The target was a bacterial WYL domain-containing protein: MNLDEKKAVRILYTNYRGETALRVVYPERIVFDSTDWHPEQQWLLEAFDQDRGAVRLFAMKDIKAWVEME

The starting antibody Fv, numbered sequentially along each chain, was: VH: QVQLVQSGAEVKKPGASVKVSCKASGYNFRYKPINWVRQAPGQGLEWMGWIIFVVQLTNYAQKVQGRVTMTADTSTSTAYMDLRSLRSDDTAVYYCARLKVDDDDYSPIGIDVWGQGTTVTVSS VL: DIVMTQTPLSLSVTPGQPASISCKSSQSLLASDGKYRLYWYLQKPGQPPQLLIYEGSNRFSGVPDRFSGSGSGTDFTLKISRVEAEDVGIYYCMQLLNARATFGQGTKVEIK

Co-folded model of the target and the binder:
């Protein structure tokens, strides 16, 4: 799928250091898995992070808010 | 070690298509874009777009939108760039290249590892 | 798309002398994280490009300290304090704002 065909959302996300920031992301799927930063299995959002230019796995428990962009 | 290995040179006629492959190894390529950049003889670098393997997500340069399809085969760690309706001004060296991101804050460090290049010649 | 304009397009430099290359963008390259999405590359004859400077001013791993980057907003500069024979090639600036890349036209650096 081309990026132009997807809708972005803005998430308020707290990273592993406790820093909270808004990120523009393009959601793909929710998976139950682990990462280097979250070694125990949990629900993760797999999404393209526009500002970073890569797909990341965001811990669902650390997403504090979710807003669609206009 | 991080490595991108591309398919060999191609000679094509106008109106044909070409598909260049790029095999990635030595890093976790699944979540990061593989970029395609071309360079016509004696000319500068032109970004064509990128693909991210795990989600098959693409982003194309406007100049090639509608003529290019980027795909990926995760099982073989190989990205593909398919350029259709070839013209003589598509004659170029085509590079695949990875975007490096910081492991800690995910900042885009830059396009750091490049394939060896694939020469595509379009002539009648 | 963001237009990247390099000046000069060609430099002929006596070995050991400095060189300076300017890159201007059609809009600010400041991203939401406070970092500039501006990069410098060297393409030596017959080789793929190699990364020199990222985020406007940070030297990439293994790049000699005679290379330095500076600038902000829309105006960026690459400086080579003492040009060596191995520095011959074409230098490109590149922007990567919003996950879309654009290169400058290139600056050819030669030894005279």
């Amino acid at each position: 799928m081309n990026l132009d065909e997807k809708k972005a959302v803005r998430i308020l996300y707290t990273n592993y250091r406790g820093e909270t920031a808004l990120r523009v992301v393009y959601p793909e799927r929710i998976v139950f898995d682990s990462t280097d930063w979250h070694p125990e299995q949990q629900w993760l959002l797999e999404a393209f992070d526009q500002d970073r230019g890569a797909v990341r796995l965001f811990a669902m428990k650390d997403i504090k808010a979710w807003v669609e962009m206009e | 070690q991080v490595q991108l290995v591309q398919s060999g040179a191609e000679v094509k006629k106008p109106g044909a298509s070409v598909k260049v492959s790029c095999k990635a190894s030595g890093y976790n390529f699944r979540y990061k874009p593989i970029n395609w950049v071309r360079q016509a003889p004696g000319q500068g670098l032109e970004w064509m777009g990128w693909i991210i393997f795990v989600v098959q997500l693409t982003n194309y340069a406007q100049k090639v939108q509608g003529r290019v399809t980027m795909t990926a085969d995760t099982s073989t760690s190989t990205a593909y760039m398919d350029l259709r309706s070839l013209r003589s001004d598509d004659t170029a060296v085509y590079y695949c290249a990875r975007l490096k991101v910081d492991d800690d804050d995910y900042s885009p460090i830059g396009i750091d590892v490049w394939g060896q290049g694939t020469t595509v010649t379009v002539s009648s | 798309d963001i237009v990247m304009t390099q000046t000069p397009l060609s430099l002929s430099v006596t070995p050991g002398q400095p060189a300076s290359i300017s890159c201007k963008s059609s809009q600010s390259l400041l991203a939401s994280d406070g970092k500039y999405r501006l990069y410098w590359y060297l393409q030596k004859p017959g080789q793929p490009p190699q990364l020199l400077i990222y985020e406007g001013s940070n030297r990439f791993s293994g790049v000699p300290d005679r290379f330095s980057g500076s600038g902000s907003g829309t105006d960026f500069t690459l400086k080579i304090s003492r040009v060596e024979a191995e520095d011959v090639g074409i230098y490109y600036c590149m922007q990567l704002l919003n996950a879309r890349a654009t290169f400058g036209q290139g600056t050819k650096v030669e030894i005279k």

Every structure and effect on binding described here was computed, not measured.

## Mutant 1

The first swap was heavy-chain Y31R, in CDR-H1. The tyrosine lay against target E46, V55 and L57, and its backbone hydrogen-bonded to that of target V55. Predicted binding improved, and this mutant became the best design so far. Arginine kept the backbone bond and the contacts with target V55 and L57, and formed a salt bridge with E46. Its long stem probably replaced the ring's packing while its charged tip suited the glutamate.

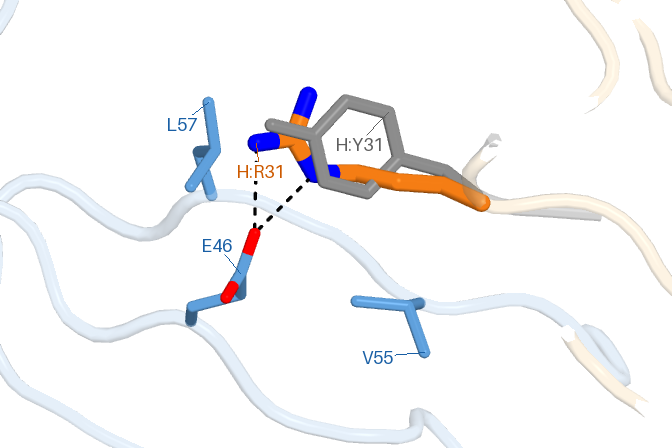
Heavy-chain Y31R is shown with the old side chain in gray, the new one in orange and target E46, V55 and L57 in blue. Each close-up shows one of several predicted models, with close polar atoms joined by dashes; the description keeps to bonds found in a majority of the models.

## Mutant 2

Heavy-chain V54A shortened a CDR-H2 valine that only grazed target R29, E46 and V55. The mutant was expected to bind about as well as the best design so far, and was not kept. Alanine made no lasting contact, so the valine apparently contributed little at this stage.

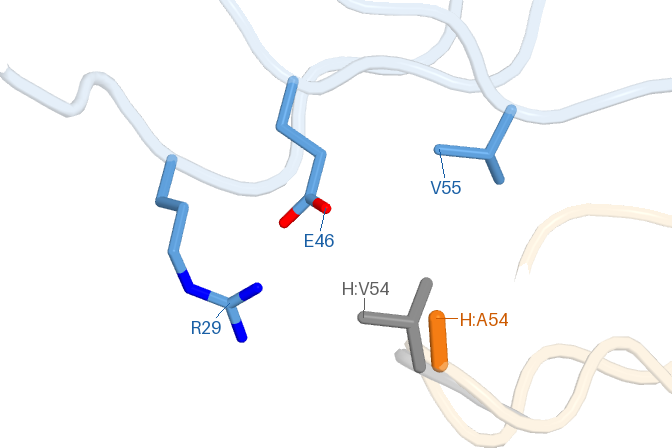
Heavy-chain V54A is shown with target R29, E46 and V55.

## Mutant 3

Heavy-chain D103W+D104Y+Y106L altered CDR-H3. D103 brushed target W37, D104 rested on W37 and formed a salt bridge with R17, and Y106 lay against target R52 and R56. Introducing these swaps decreased predicted affinity, and they were dropped. W103 reached target D36, Y104 hydrogen-bonded to target Y16 and contacted Y16 and W37, and L106 still met both arginines. The lost salt bridge may have outweighed the added packing, though no swap was isolated.

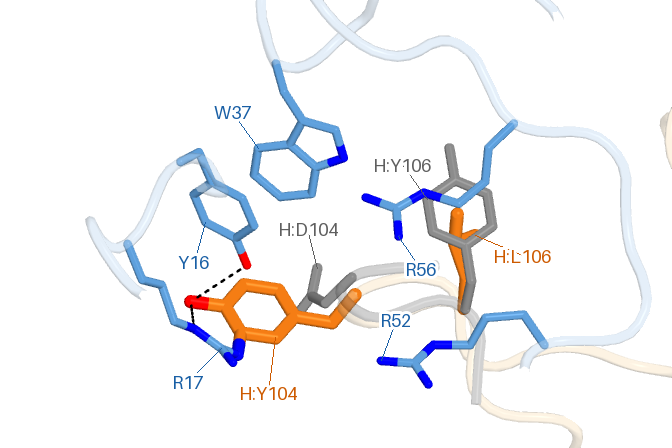
Heavy-chain D104Y and Y106L are shown with target Y16, R17, W37, R52 and R56.

## Mutant 4

Heavy-chain V55Y enlarged a CDR-H2 residue that sat against target E28. Predicted affinity went sharply down, and the mutant was set aside. Tyrosine added contacts with target E46 and V55 and a hydrogen bond to E46. However, heavy-chain R31 lost its backbone bond to target V55 and its contact with target L57, and came near the like-charged target R29. In this background, the ring seemed to gain its contacts at the expense of R31.

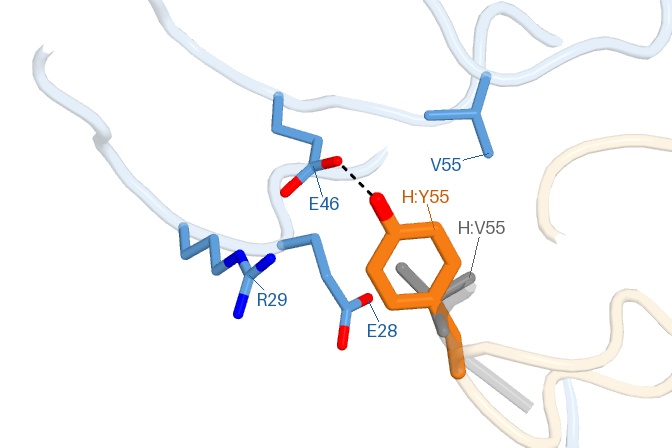
Heavy-chain V55Y is shown with target E28, R29, E46 and V55.

## Mutant 5

Heavy-chain D103N removed the charge from a residue in only marginal contact with target W37. The modelled grip was about as tight as before, and the swap was not retained. Asparagine brushed W37 just as lightly, suggesting that this charge mattered little.

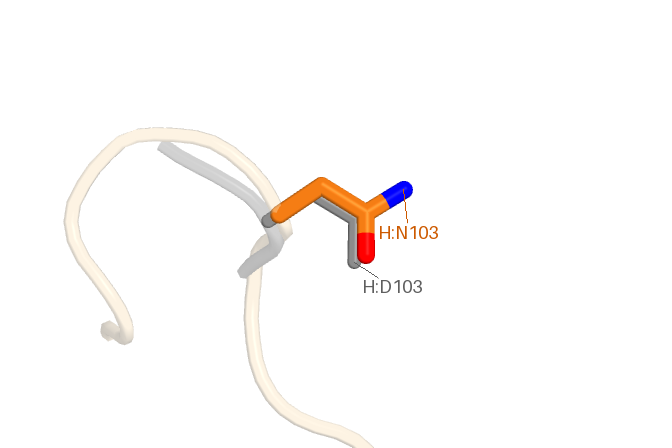
Heavy-chain D103N is shown with no target residue near enough to be drawn.

## Mutant 6

Heavy-chain R31N was combined with light-chain S32T+D33R in CDR-L1. R31 had its salt bridge to target E46 and its contacts with target V55 and L57. S32 hydrogen-bonded to target D51, and D33 formed a salt bridge with target R52. Predicted binding worsened greatly, and the mutant was discarded. No reliable complex could be modelled. Removing two salt bridges and putting an arginine opposite R52 were plausible causes, but could not be separated.

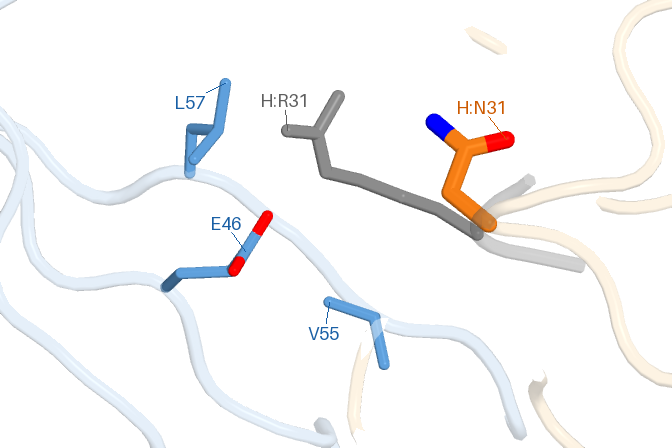
Heavy-chain R31N, laid onto the earlier design's pose, is shown with target E46, V55 and L57.

## Mutant 7

Heavy-chain L57V trimmed a CDR-H2 leucine nestled against target L3, K6 and F48. The mutant was expected to bind far worse than the best design so far, so leucine stayed. Its placement on the target was too uncertain to give contacts. Valine is shorter and branches nearer the backbone, so it probably could not fill this largely hydrophobic patch.

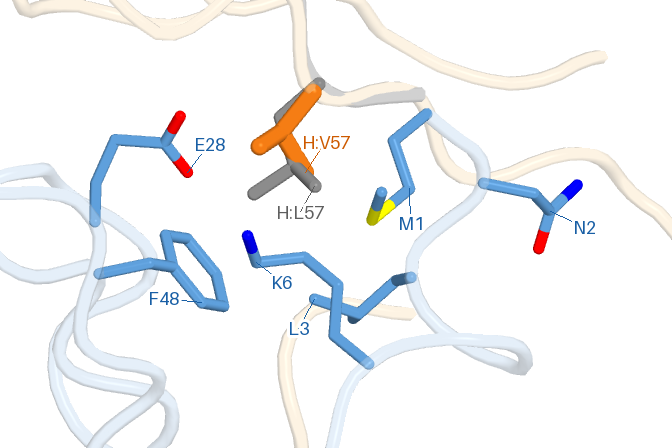
Heavy-chain L57V is shown with target M1, N2, L3, K6, E28 and F48.

## Mutant 8

Heavy-chain V55L+S107Y was paired with light-chain R37K. Heavy-chain V55 contacted target E28, and S107 grazed target R52. Light-chain R37, also near R52, hydrogen-bonded to the backbone of target D51. These swaps greatly decreased predicted affinity and were not kept. The prediction gave no dependable binding arrangement. Lysine may have missed the backbone bond, or either larger side chain may have crowded the interface.

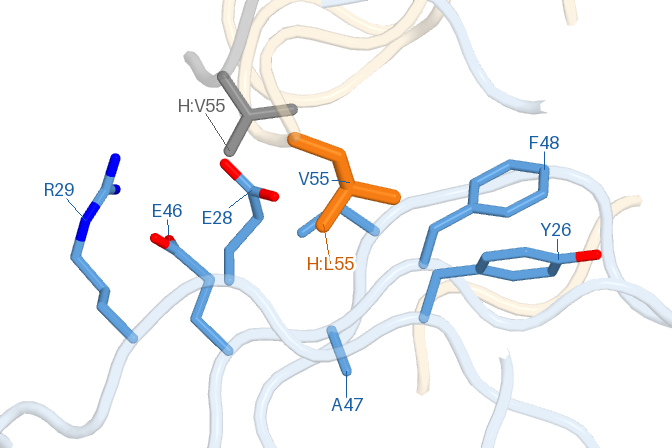
Heavy-chain V55L, laid onto the earlier design's pose, is shown with target Y26, E28, R29, E46, A47, F48 and V55.

## Mutant 9

The next mutant was heavy-chain W50S+N59L+D103R. In CDR-H2, W50 covered target L3 and F48, and N59 also met L3, while D103 in CDR-H3 skimmed target W37. Predicted affinity was down by a wide margin, and the swaps were dropped. L59 still contacted L3 and R103 formed a salt bridge with target D36, but S50 had no steady partner. Heavy-chain R31 and T58 also lost hydrogen bonds to target V55 and N2, respectively. Losing the large ring from the hydrophobic patch was a likely cause, though it was not tested alone.

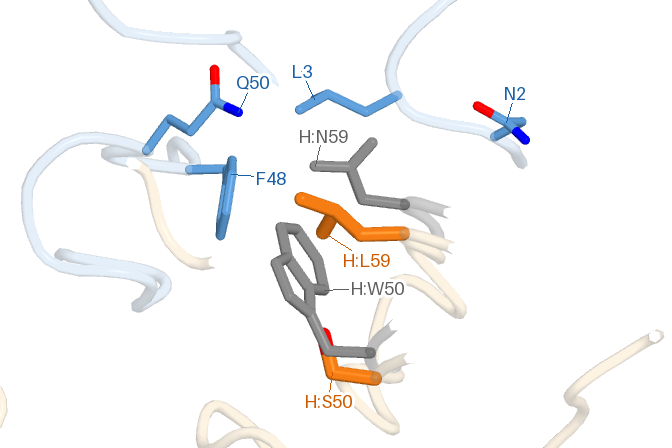
Heavy-chain N59L and W50S are shown with target N2, L3, F48 and Q50.

## Mutant 10

In heavy-chain N59Y+Y106S+S107K, the original residues touched target L3 (N59), R52 and R56 (Y106), and, faintly, R52 (S107). The predicted grip was much looser than before, and the mutant was abandoned. No trustworthy complex emerged. Crowding at L3, loss of the ring at 106 or a lysine beside the target's arginines could each have contributed.

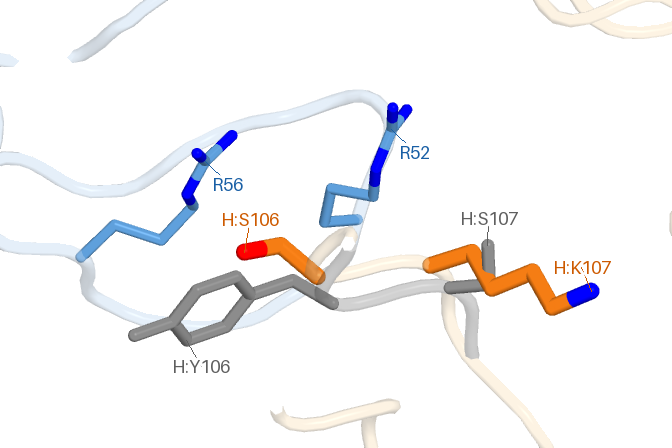
Heavy-chain Y106S and S107K, laid onto the earlier design's pose, are shown with target R52 and R56.

## Mutant 11

Heavy-chain F29R+V55Y was combined with light-chain G56V. Heavy-chain V55 lay against target E28, while F29 in CDR-H1 and G56 in CDR-L2 had no lasting target contact. Predicted binding improved, and all three swaps were carried forward.

Y55 contacted target E28, E46 and V55, this time without hydrogen-bonding to E46, and heavy-chain R31 kept its contacts. Heavy-chain V54 settled against target V55, and light-chain S32 gained a backbone hydrogen bond with target D51. Since V55Y alone had fared badly, one or both companion swaps probably helped accommodate the ring. Neither touched the target steadily, so the contacts did not show how.

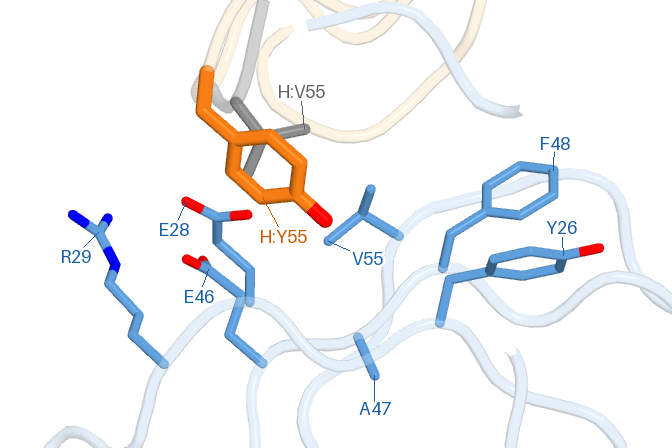
Heavy-chain V55Y is shown with target Y26, E28, R29, E46, A47, F48 and V55.

## Mutant 12

Heavy-chain L57F put a ring in place of the leucine against target L3, K6 and F48. The mutant was expected to bind much worse than the best design so far, and was dropped. Phenylalanine met the same three residues, but heavy-chain T58 lost its hydrogen bond to target N2, and Y55 traded target V55 for target R29. A new salt bridge from heavy-chain R30 to target E46 evidently did not compensate. Together with L57V, this suggested a site closely fitted to leucine.

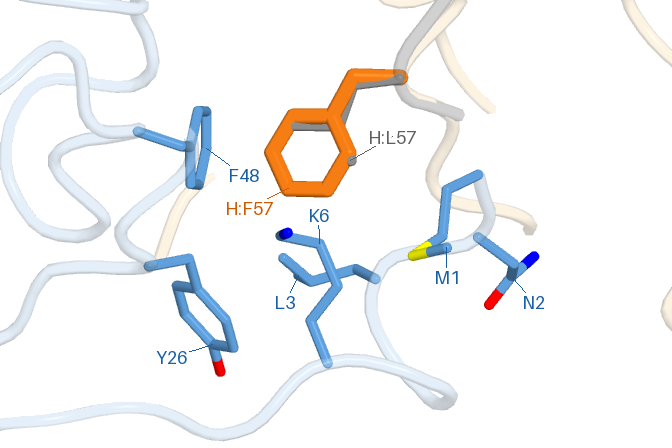
Heavy-chain L57F is shown with target M1, N2, L3, K6, Y26 and F48.

## Mutant 13

Heavy-chain V101S changed a CDR-H3 valine that lightly touched target R52 and A54. Introducing it increased predicted affinity, making this the best design so far. Serine itself only grazed R52, but the loop's contacts shifted. Heavy-chain D104 and D105 gained backbone hydrogen bonds with target R17, and D105 also bonded to target N15. Heavy-chain Y106 left target R52 and R56, and light-chain S32 lost its backbone bond with target D51. The smaller, polar residue probably let CDR-H3 settle into a more favorable shape.

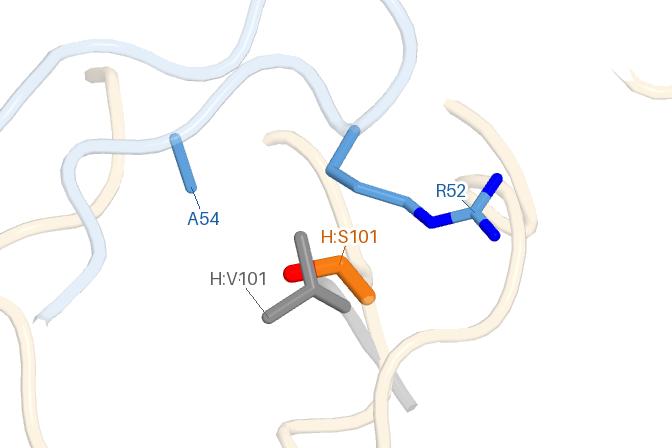
Heavy-chain V101S is shown with target R52 and A54.

## Mutant 14

Heavy-chain Y55G+Q56R+P108S came next. Y55 lay against target E28, E46 and V55, Q56 shared a backbone hydrogen bond with target M1, and P108 rested on target R52. Predicted affinity went down, and the swaps were not kept. R56 preserved the backbone bond, but G55 and S108 made only glancing contacts. Heavy-chain V54 lost target V55, and light-chain A99 lost target F48. Thinner packing at several sites probably explained the decline.

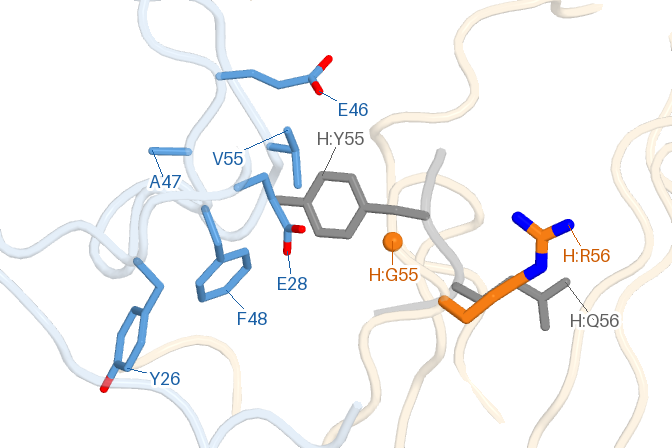
Heavy-chain Y55G and Q56R are shown with target Y26, E28, E46, A47, F48 and V55.

## Mutant 15

Heavy-chain K32N replaced a CDR-H1 lysine with no persistent target contact. The modelled grip was far looser than before, so lysine stayed. Asparagine just reached target A54, while heavy-chain D104 and D105 lost their backbone bonds with target R17, and light-chain A99 left target F48. The lysine may have supported the acidic CDR-H3 loop from within the antibody.

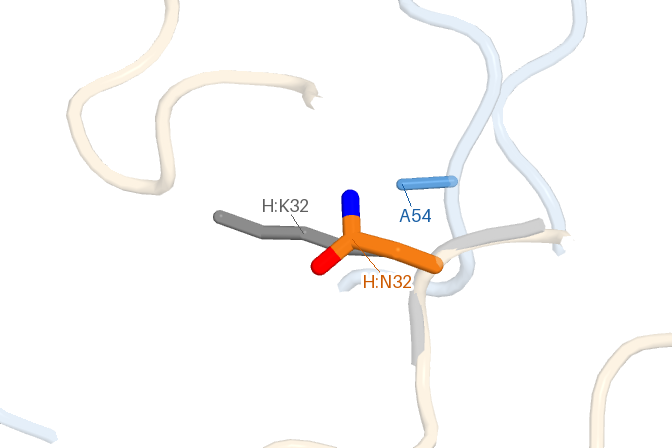
Heavy-chain K32N is shown with target A54.

## Mutant 16

Heavy-chain R30Y replaced a CDR-H1 arginine lying near the like-charged target R29. Predicted binding held about level, and the swap was not adopted. Tyrosine only brushed that target arginine, so any repulsion it relieved was probably minor.

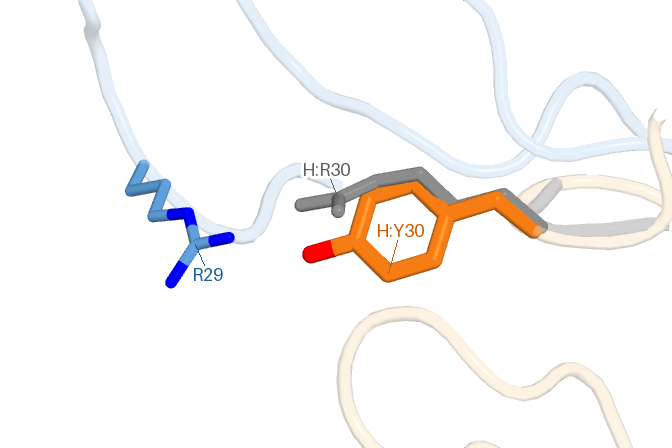
Heavy-chain R30Y is shown with target R29.

## The final design

Mutant 13, carrying heavy-chain F29R+Y31R+V55Y+V101S and light-chain G56V, was the best overall. It had a confidently modelled interface and was predicted to bind far better than the starting design.

Its sequence was: VH: QVQLVQSGAEVKKPGASVKVSCKASGYNRRRKPINWVRQAPGQGLEWMGWIIFVYQLTNYAQKVQGRVTMTADTSTSTAYMDLRSLRSDDTAVYYCARLKSDDDDYSPIGIDVWGQGTTVTVSS VL: DIVMTQTPLSLSVTPGQPASISCKSSQSLLASDGKYRLYWYLQKPGQPPQLLIYEVSNRFSGVPDRFSGSGSGTDFTLKISRVEAEDVGIYYCMQLLNARATFGQGTKVEIK

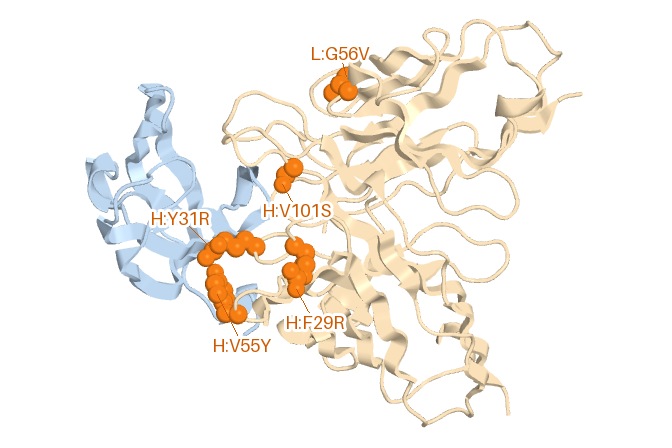
The final complex is shown with the target in pale blue, the binder in pale orange and the side chains that differ from the start as orange spheres.

## What the target wants

The predictions favored hydrophobic cover for target L3 and F48, supplied by heavy-chain W50, I52 and especially L57, with the backbones of heavy-chain Q56 and T58 bonded to the target's N-terminus. Beside target E46 and V55, they favored a long, positive side chain at heavy-chain 31. Tyrosine at heavy-chain 55 suited this surface only alongside its companion swaps.

The target's basic face was matched by acidic residues. In the final model, heavy-chain D105 formed salt bridges with target R23, R52 and R56, and light-chain D33 with R52, while light-chain S32 and R37 hydrogen-bonded to target D51. Serine at heavy-chain 101 and lysine at heavy-chain 32 appeared to support the interface indirectly. Heavy-chain 30, 54 and 103 tolerated the single swaps tried.

The predictions argued against shrinking or enlarging heavy-chain L57, replacing heavy-chain K32 with asparagine, or disturbing the backbone bond between heavy-chain R31 and target V55. Less certainly, because the evidence came from combined swaps, they argued against removing heavy-chain W50 or placing new positive charges beside target R52.